# Antibody variants against a bacterial endonuclease

The target is a bacterial endonuclease: MVYWVYILFSVNAQKRYIGQTDDLDRRVREHNDPSHNTMKFTSKHPGPWVLVYSEQYETRSEAMRRERWFKSGRGRAWLDAQGIGRASPPGAD

The starting antibody Fv, numbered sequentially along each chain, is: VH: QVQLQESGPGLVKPSETLSLTCTVSGFSQTTAQIHWVRQAPGKGLEWLGVIYAMSLANYNTPFTSRLTISVDTSKNQFSLKLSSVTAADTAVYYCARLTDFPLDHWGQGTLVTVSS VL: EIVLTQSPDFQSVTPKEKVTITCRASQSVSDDLHWYQQKPDQSPKLLIKHASTLESGIPSRFSGSGSGTDFTLTINSLEAEDAATYYCQQSAKAPWTFGQGTKLEIK

All structures and binding outcomes here are computed predictions, and none has been measured in an experiment.

## Heavy-chain loops along the target's strands

Heavy Asp100 only grazes target Gln56 and Tyr57. Is the heavy D100Q variant a poorer binder than the starting design?

Result: No, it is predicted to bind better and becomes the baseline. Heavy Gln100 brushes the same residues plus target Glu58, and heavy Gln33 gains a hydrogen bond to the backbone of target Ser54. Removing a negative charge beside an acidic stretch may be what helps.

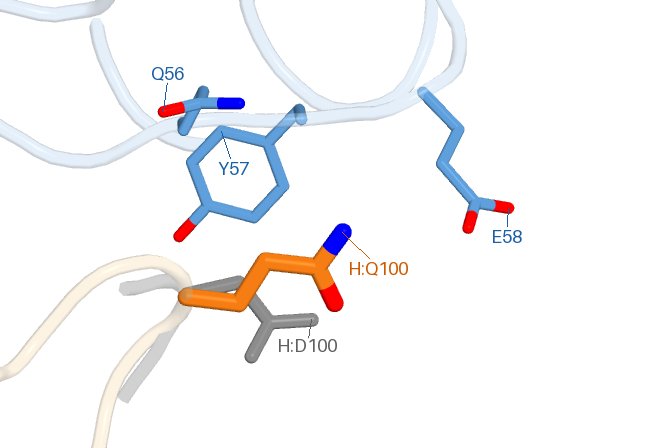
Heavy D100Q, with the old side chain gray, the new one orange, and target Gln56, Tyr57 and Glu58 blue. Only one of the repeated predictions is pictured each time, with dashes for its possible hydrogen bonds; the description keeps to bonds found in a majority of the models.

Heavy Gln33 rests against target Tyr53 and Ser54, hydrogen-bonding to the latter. Is heavy Q33N a gain or a loss for binding?

Result: Seemingly neither; the prediction is a wash, and the baseline stays. The shorter amide still reaches target Tyr53 and the Ser54 backbone, which probably suffices.

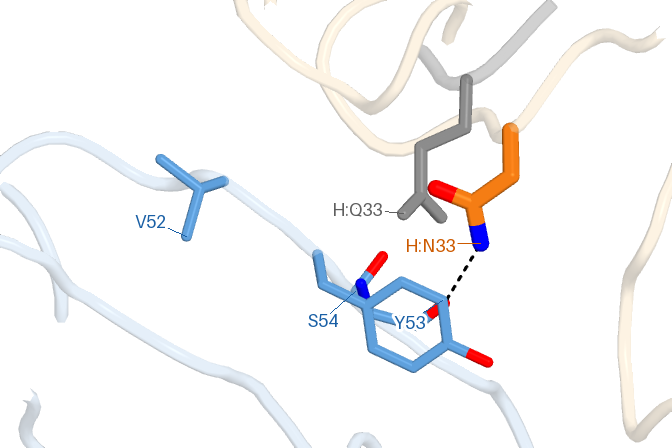
Heavy Q33N beside target Val52, Tyr53 and Ser54.

Heavy Phe101 lies against target Trp78. Does heavy F101P improve recognition of the target?

Result: Yes, predicted recognition improves, and this becomes the baseline. Proline touches target Glu55 as well as Trp78. Heavy Leu98 now meets target Tyr53, while heavy Gln100 contacts target Glu55 and hydrogen-bonds to the Gln56 backbone. The compact, rigid ring may settle the loop against the strand.

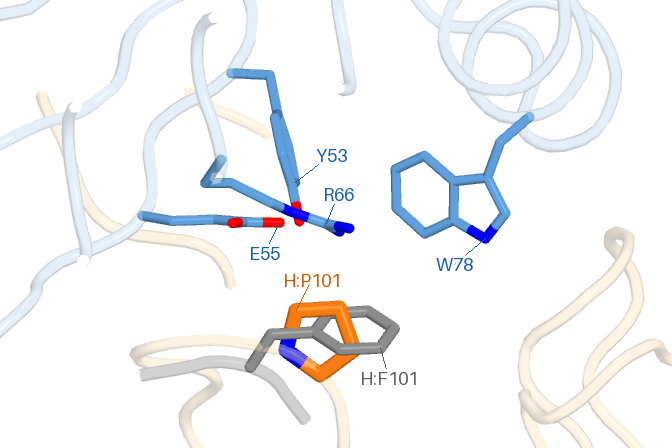
Heavy F101P among target Tyr53, Glu55, Arg66 and Trp78.

Heavy Thr31 touches target Trp4 and Leu24, and its backbone bonds to target Ser54. Heavy Thr99 lies against target Gln56, with a hydrogen bond between their backbones. If we swap in heavy T31S/T99S, does the binder hold on differently?

Result: Not really; the modelled hold is similar, and neither mutation is kept. Contact with target Leu24 goes, but both backbone hydrogen bonds survive, suggesting that the threonine methyl groups add little.

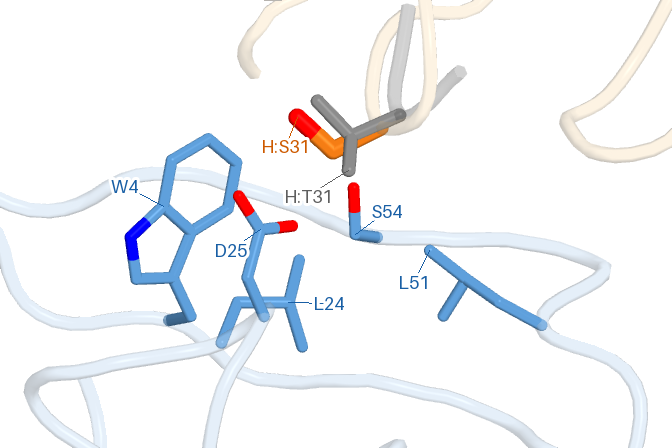
Heavy T31S near target Trp4, Leu24 and Ser54.

Heavy Thr99 thus remains paired with target Gln56. Could heavy T99Q weaken the interaction?

Result: Unlikely; it is expected to stay similar, and the baseline stands. Glutamine makes the same contacts, presumably because a bond between backbones needs no particular side chain.

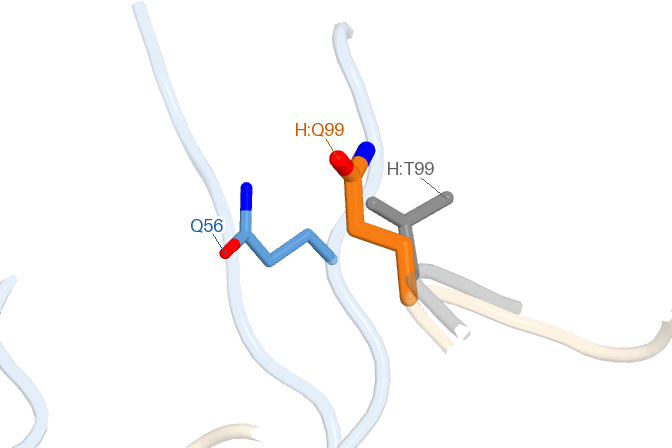
Heavy T99Q next to target Gln56.

In the current baseline, heavy Gln33 contacts only target Tyr53. Is heavy Q33N a poorer binder in this setting?

Result: No, it is predicted to be equivalent and is set aside. Asparagine keeps that contact and hydrogen-bonds to the backbone of target Ser54, while heavy Ser55 bonds to the backbone of target Leu51. The contacts do not explain why these additions bring no benefit.

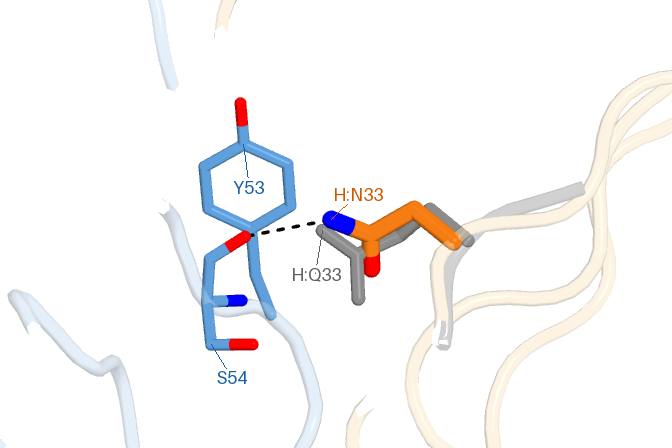
Heavy Q33N with target Tyr53 and Ser54.

Heavy Ala53 nestles against target Leu51 and Val52. Heavy Gln100 touches target Glu55 and Tyr57 and bonds to the Gln56 backbone. Is heavy A53W/Q100F a gain or a loss?

Result: A large predicted loss, so both are dropped. The tryptophan only skims target Val50 and Leu51. The phenylalanine contacts target Glu55, Tyr57 and Arg66 but loses the hydrogen bond. New contacts from heavy Thr30 and Tyr52 do not compensate. Excess bulk at heavy 53, the missing bond, or both could be responsible.

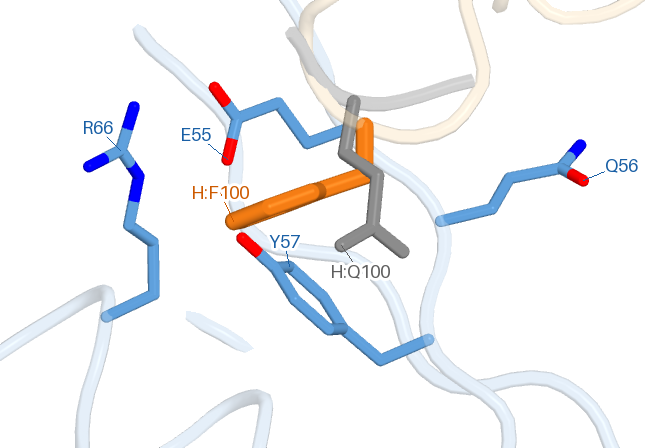
Heavy Q100F among target Glu55, Gln56, Tyr57 and Arg66.

Heavy Met54 leans on target Val50 and Leu51. Does heavy M54Q improve recognition?

Result: No; computed recognition is essentially unaffected, and methionine stays. Glutamine finds no lasting contact, and heavy Leu98 parts from target Tyr53. The methionine's hydrophobic contacts appear dispensable.

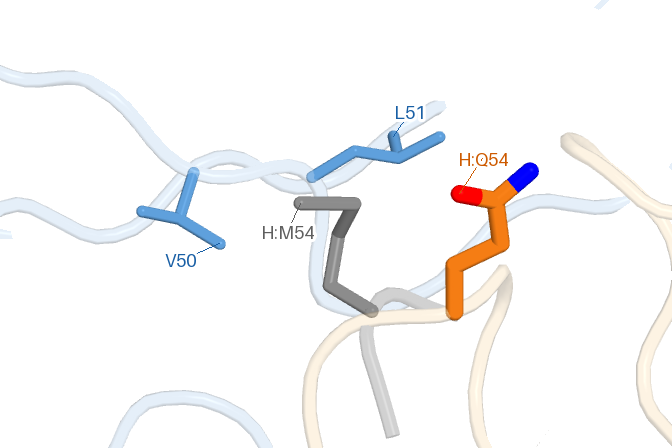
Heavy M54Q near target Val50 and Leu51.

## Heavy-chain contacts with helix and strand

Heavy Pro101 sits against target Glu55 and Trp78. With heavy P101R swapped in, does the binder hold on differently?

Result: Yes, its predicted hold weakens, so proline stays. Arginine touches target Trp78 and Arg66, bringing two positive charges together. The contacts that heavy Leu98 and Gln100 gained with proline vanish, although heavy Thr30 bonds to target Asp25. Repulsion and a disturbed loop are plausible causes.

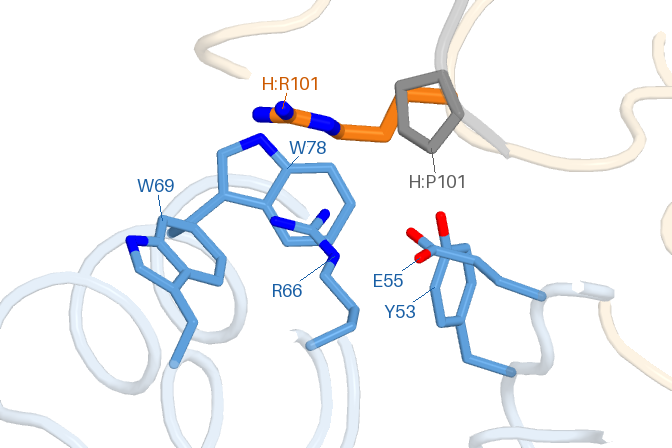
Heavy P101R among target Glu55, Arg66, Trp69 and Trp78.

Heavy Leu56 touches target Val52. Could heavy L56R weaken the interaction?

Result: Unlikely; it is modelled as similar, and leucine is retained. Arginine instead hydrogen-bonds to the backbone of target Arg86 and rests on target Pro89, perhaps offsetting the lost hydrophobic contact.

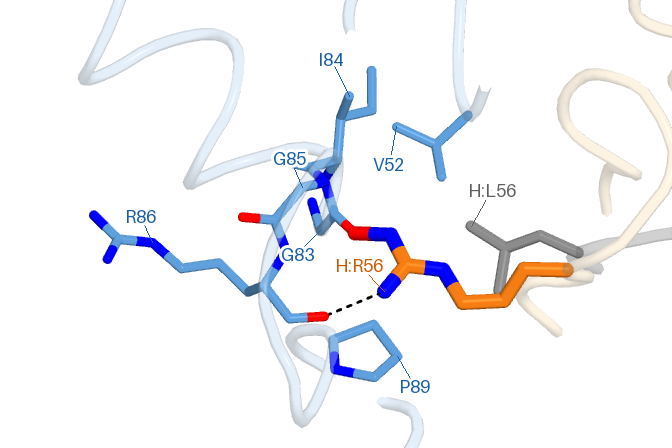
Heavy L56R with target Val52, Ile84, Arg86 and Pro89.

Heavy Thr99 pairs its backbone with that of target Gln56. Is the heavy T99H variant a poorer binder than the baseline?

Result: No, it is predicted to be equivalent and is not adopted. Histidine preserves the pairing and the packing, as serine and glutamine do, again suggesting that the main chain does the work.

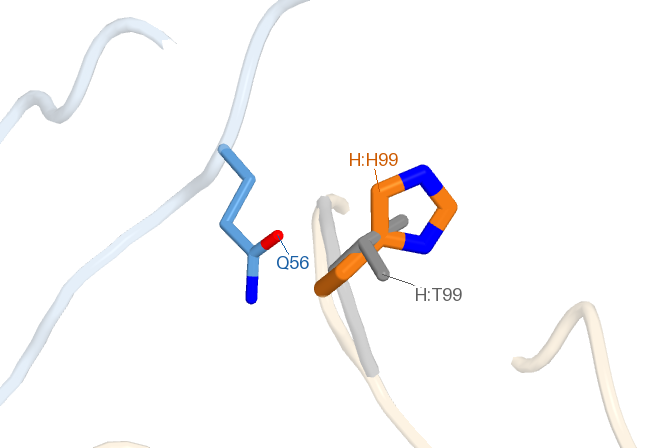
Heavy T99H beside target Gln56.

## Light-chain loops and the heavy-chain flank

Light Asp31 has no persistent contact with the target. Is light D31S a gain or a loss?

Result: Seemingly neither, by prediction, so the baseline stands. Serine makes no lasting contact either, which probably explains why removing the charge matters little.

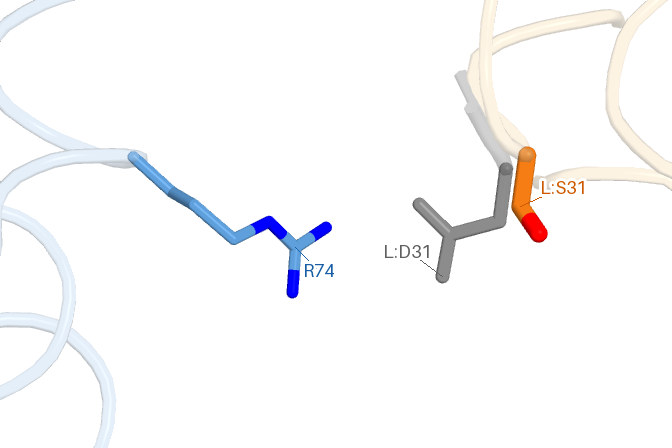
Light D31S with target Arg74.

Heavy Thr31 contacts target Trp4, Leu24 and Ser54, while heavy Met54 meets target Val50 and Leu51. Does heavy T31S/M54P improve recognition?

Result: No; predicted recognition is about the same, and neither is carried forward. Serine only brushes the target, and proline makes no stable contact. This flank seems to contribute little.

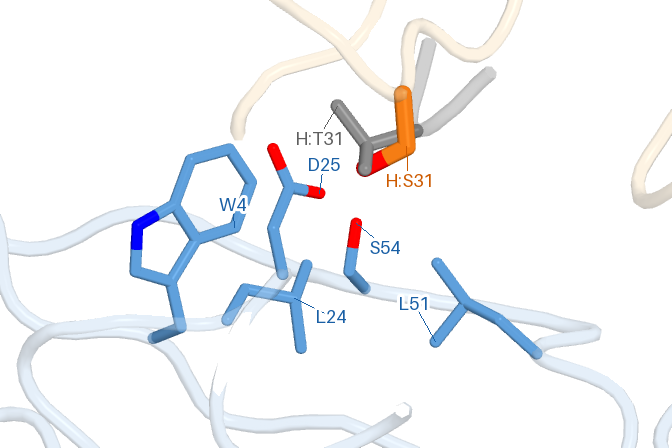
Heavy T31S beside target Trp4, Leu24, Leu51 and Ser54.

The backbone of light Ser91 hydrogen-bonds to target Trp78 and Gln82. If we swap in light S91T, does the hold change?

Result: Not really; the computed hold is as before, and serine stays. Threonine keeps only the bond to target Trp78, but the light Ala94 backbone picks up target Gln82. Heavy Tyr52 gains contact with target Val52 as heavy Leu98 leaves target Tyr53. These exchanges may cancel out.

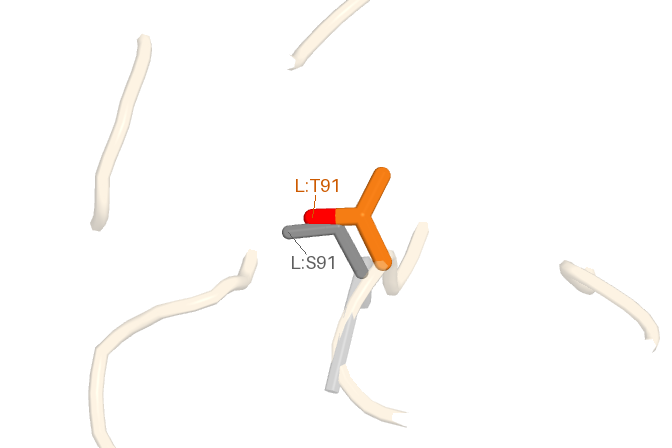
Light S91T, with no target residue near enough to be drawn.

## The strand from target Tyr53 to Tyr57

Heavy Gln33 and Leu98 both rest against target Tyr53. Could heavy Q33N/L98Q weaken the interaction?

Result: Unlikely; it is predicted to strengthen it, and the pair joins the baseline. Heavy Gln98 hydrogen-bonds to target Tyr53, and heavy Asn33 and Ser55 bond to the backbones of target Ser54 and Leu51, respectively. Heavy Leu56 reaches target Ile84, while heavy Gln100 and Pro101 release target Glu55. Since Q33N alone is neutral on the same baseline, L98Q seems to make the difference, by itself or with the asparagine, perhaps by giving the tyrosine a polar partner.

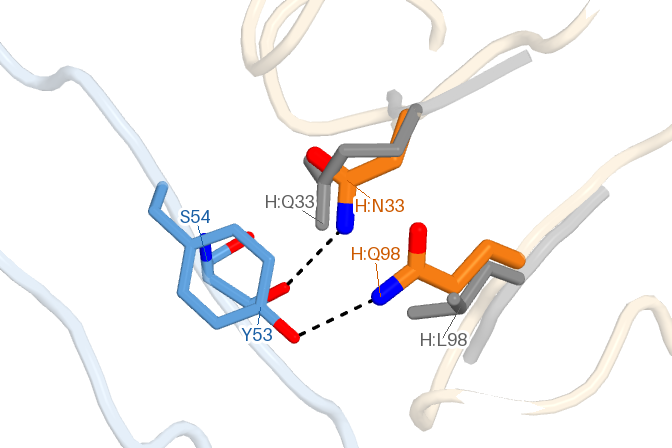
Heavy Q33N/L98Q with target Tyr53 and Ser54.

Heavy Thr99 and Gln100 both bond to the backbone of target Gln56, and the latter also touches target Tyr57. Is heavy T99K/Q100S a poorer binder?

Result: No, it is predicted to be equivalent, and the baseline stays. Lysine preserves the backbone pairing. Serine loses its predecessor's hydrogen bond but touches target Glu55 and Tyr57, and heavy Pro101 regains target Glu55, possibly making up the difference.

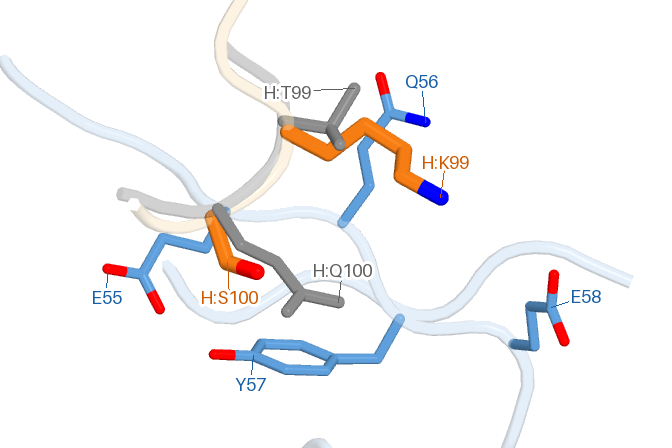
Heavy T99K/Q100S along target Glu55, Gln56, Tyr57 and Glu58.

## The whole interface

The best design carries heavy Q33N/L98Q/D100Q/F101P and an unchanged light chain. It is predicted to bind far better than the start, with a confidently modelled interface.

Its sequence is: VH: QVQLQESGPGLVKPSETLSLTCTVSGFSQTTANIHWVRQAPGKGLEWLGVIYAMSLANYNTPFTSRLTISVDTSKNQFSLKLSSVTAADTAVYYCARQTQPPLDHWGQGTLVTVSS VL: EIVLTQSPDFQSVTPKEKVTITCRASQSVSDDLHWYQQKPDQSPKLLIKHASTLESGIPSRFSGSGSGTDFTLTINSLEAEDAATYYCQQSAKAPWTFGQGTKLEIK

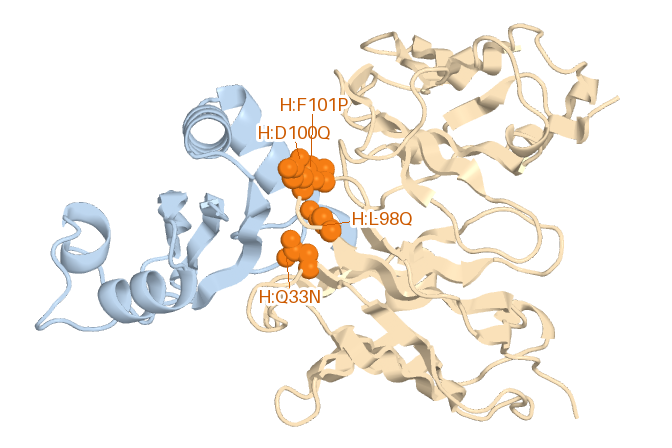
The final complex, with the target pale blue, the binder pale orange and the side chains that differ from the start as orange spheres.

The predictions favor a binder that hydrogen-bonds along the target strand from Leu51 to Gln56. They favor glutamine at heavy 98 facing target Tyr53, alongside asparagine at heavy 33; an uncharged polar residue over aspartate at heavy 100; and proline at heavy 101 against target Trp78. Heavy 99 appears to work through its backbone and accepts varied side chains, while heavy 31, 54 and 56 also tolerate the mutations tried.

Around this core, heavy Tyr52 lies against target Tyr53 and Ile84, and the small heavy Ala53 against target Leu51 and Val52. The backbone of light 91 to 94 bonds to target Trp78, Ala81 and Gln82, with light Trp96 and heavy Asn58 also engaging that glutamine, though these contacts are largely untested.

The predictions argue against a positive charge at heavy 101, close to target Arg66, and against placing large aromatic residues at heavy 53 and 100 together.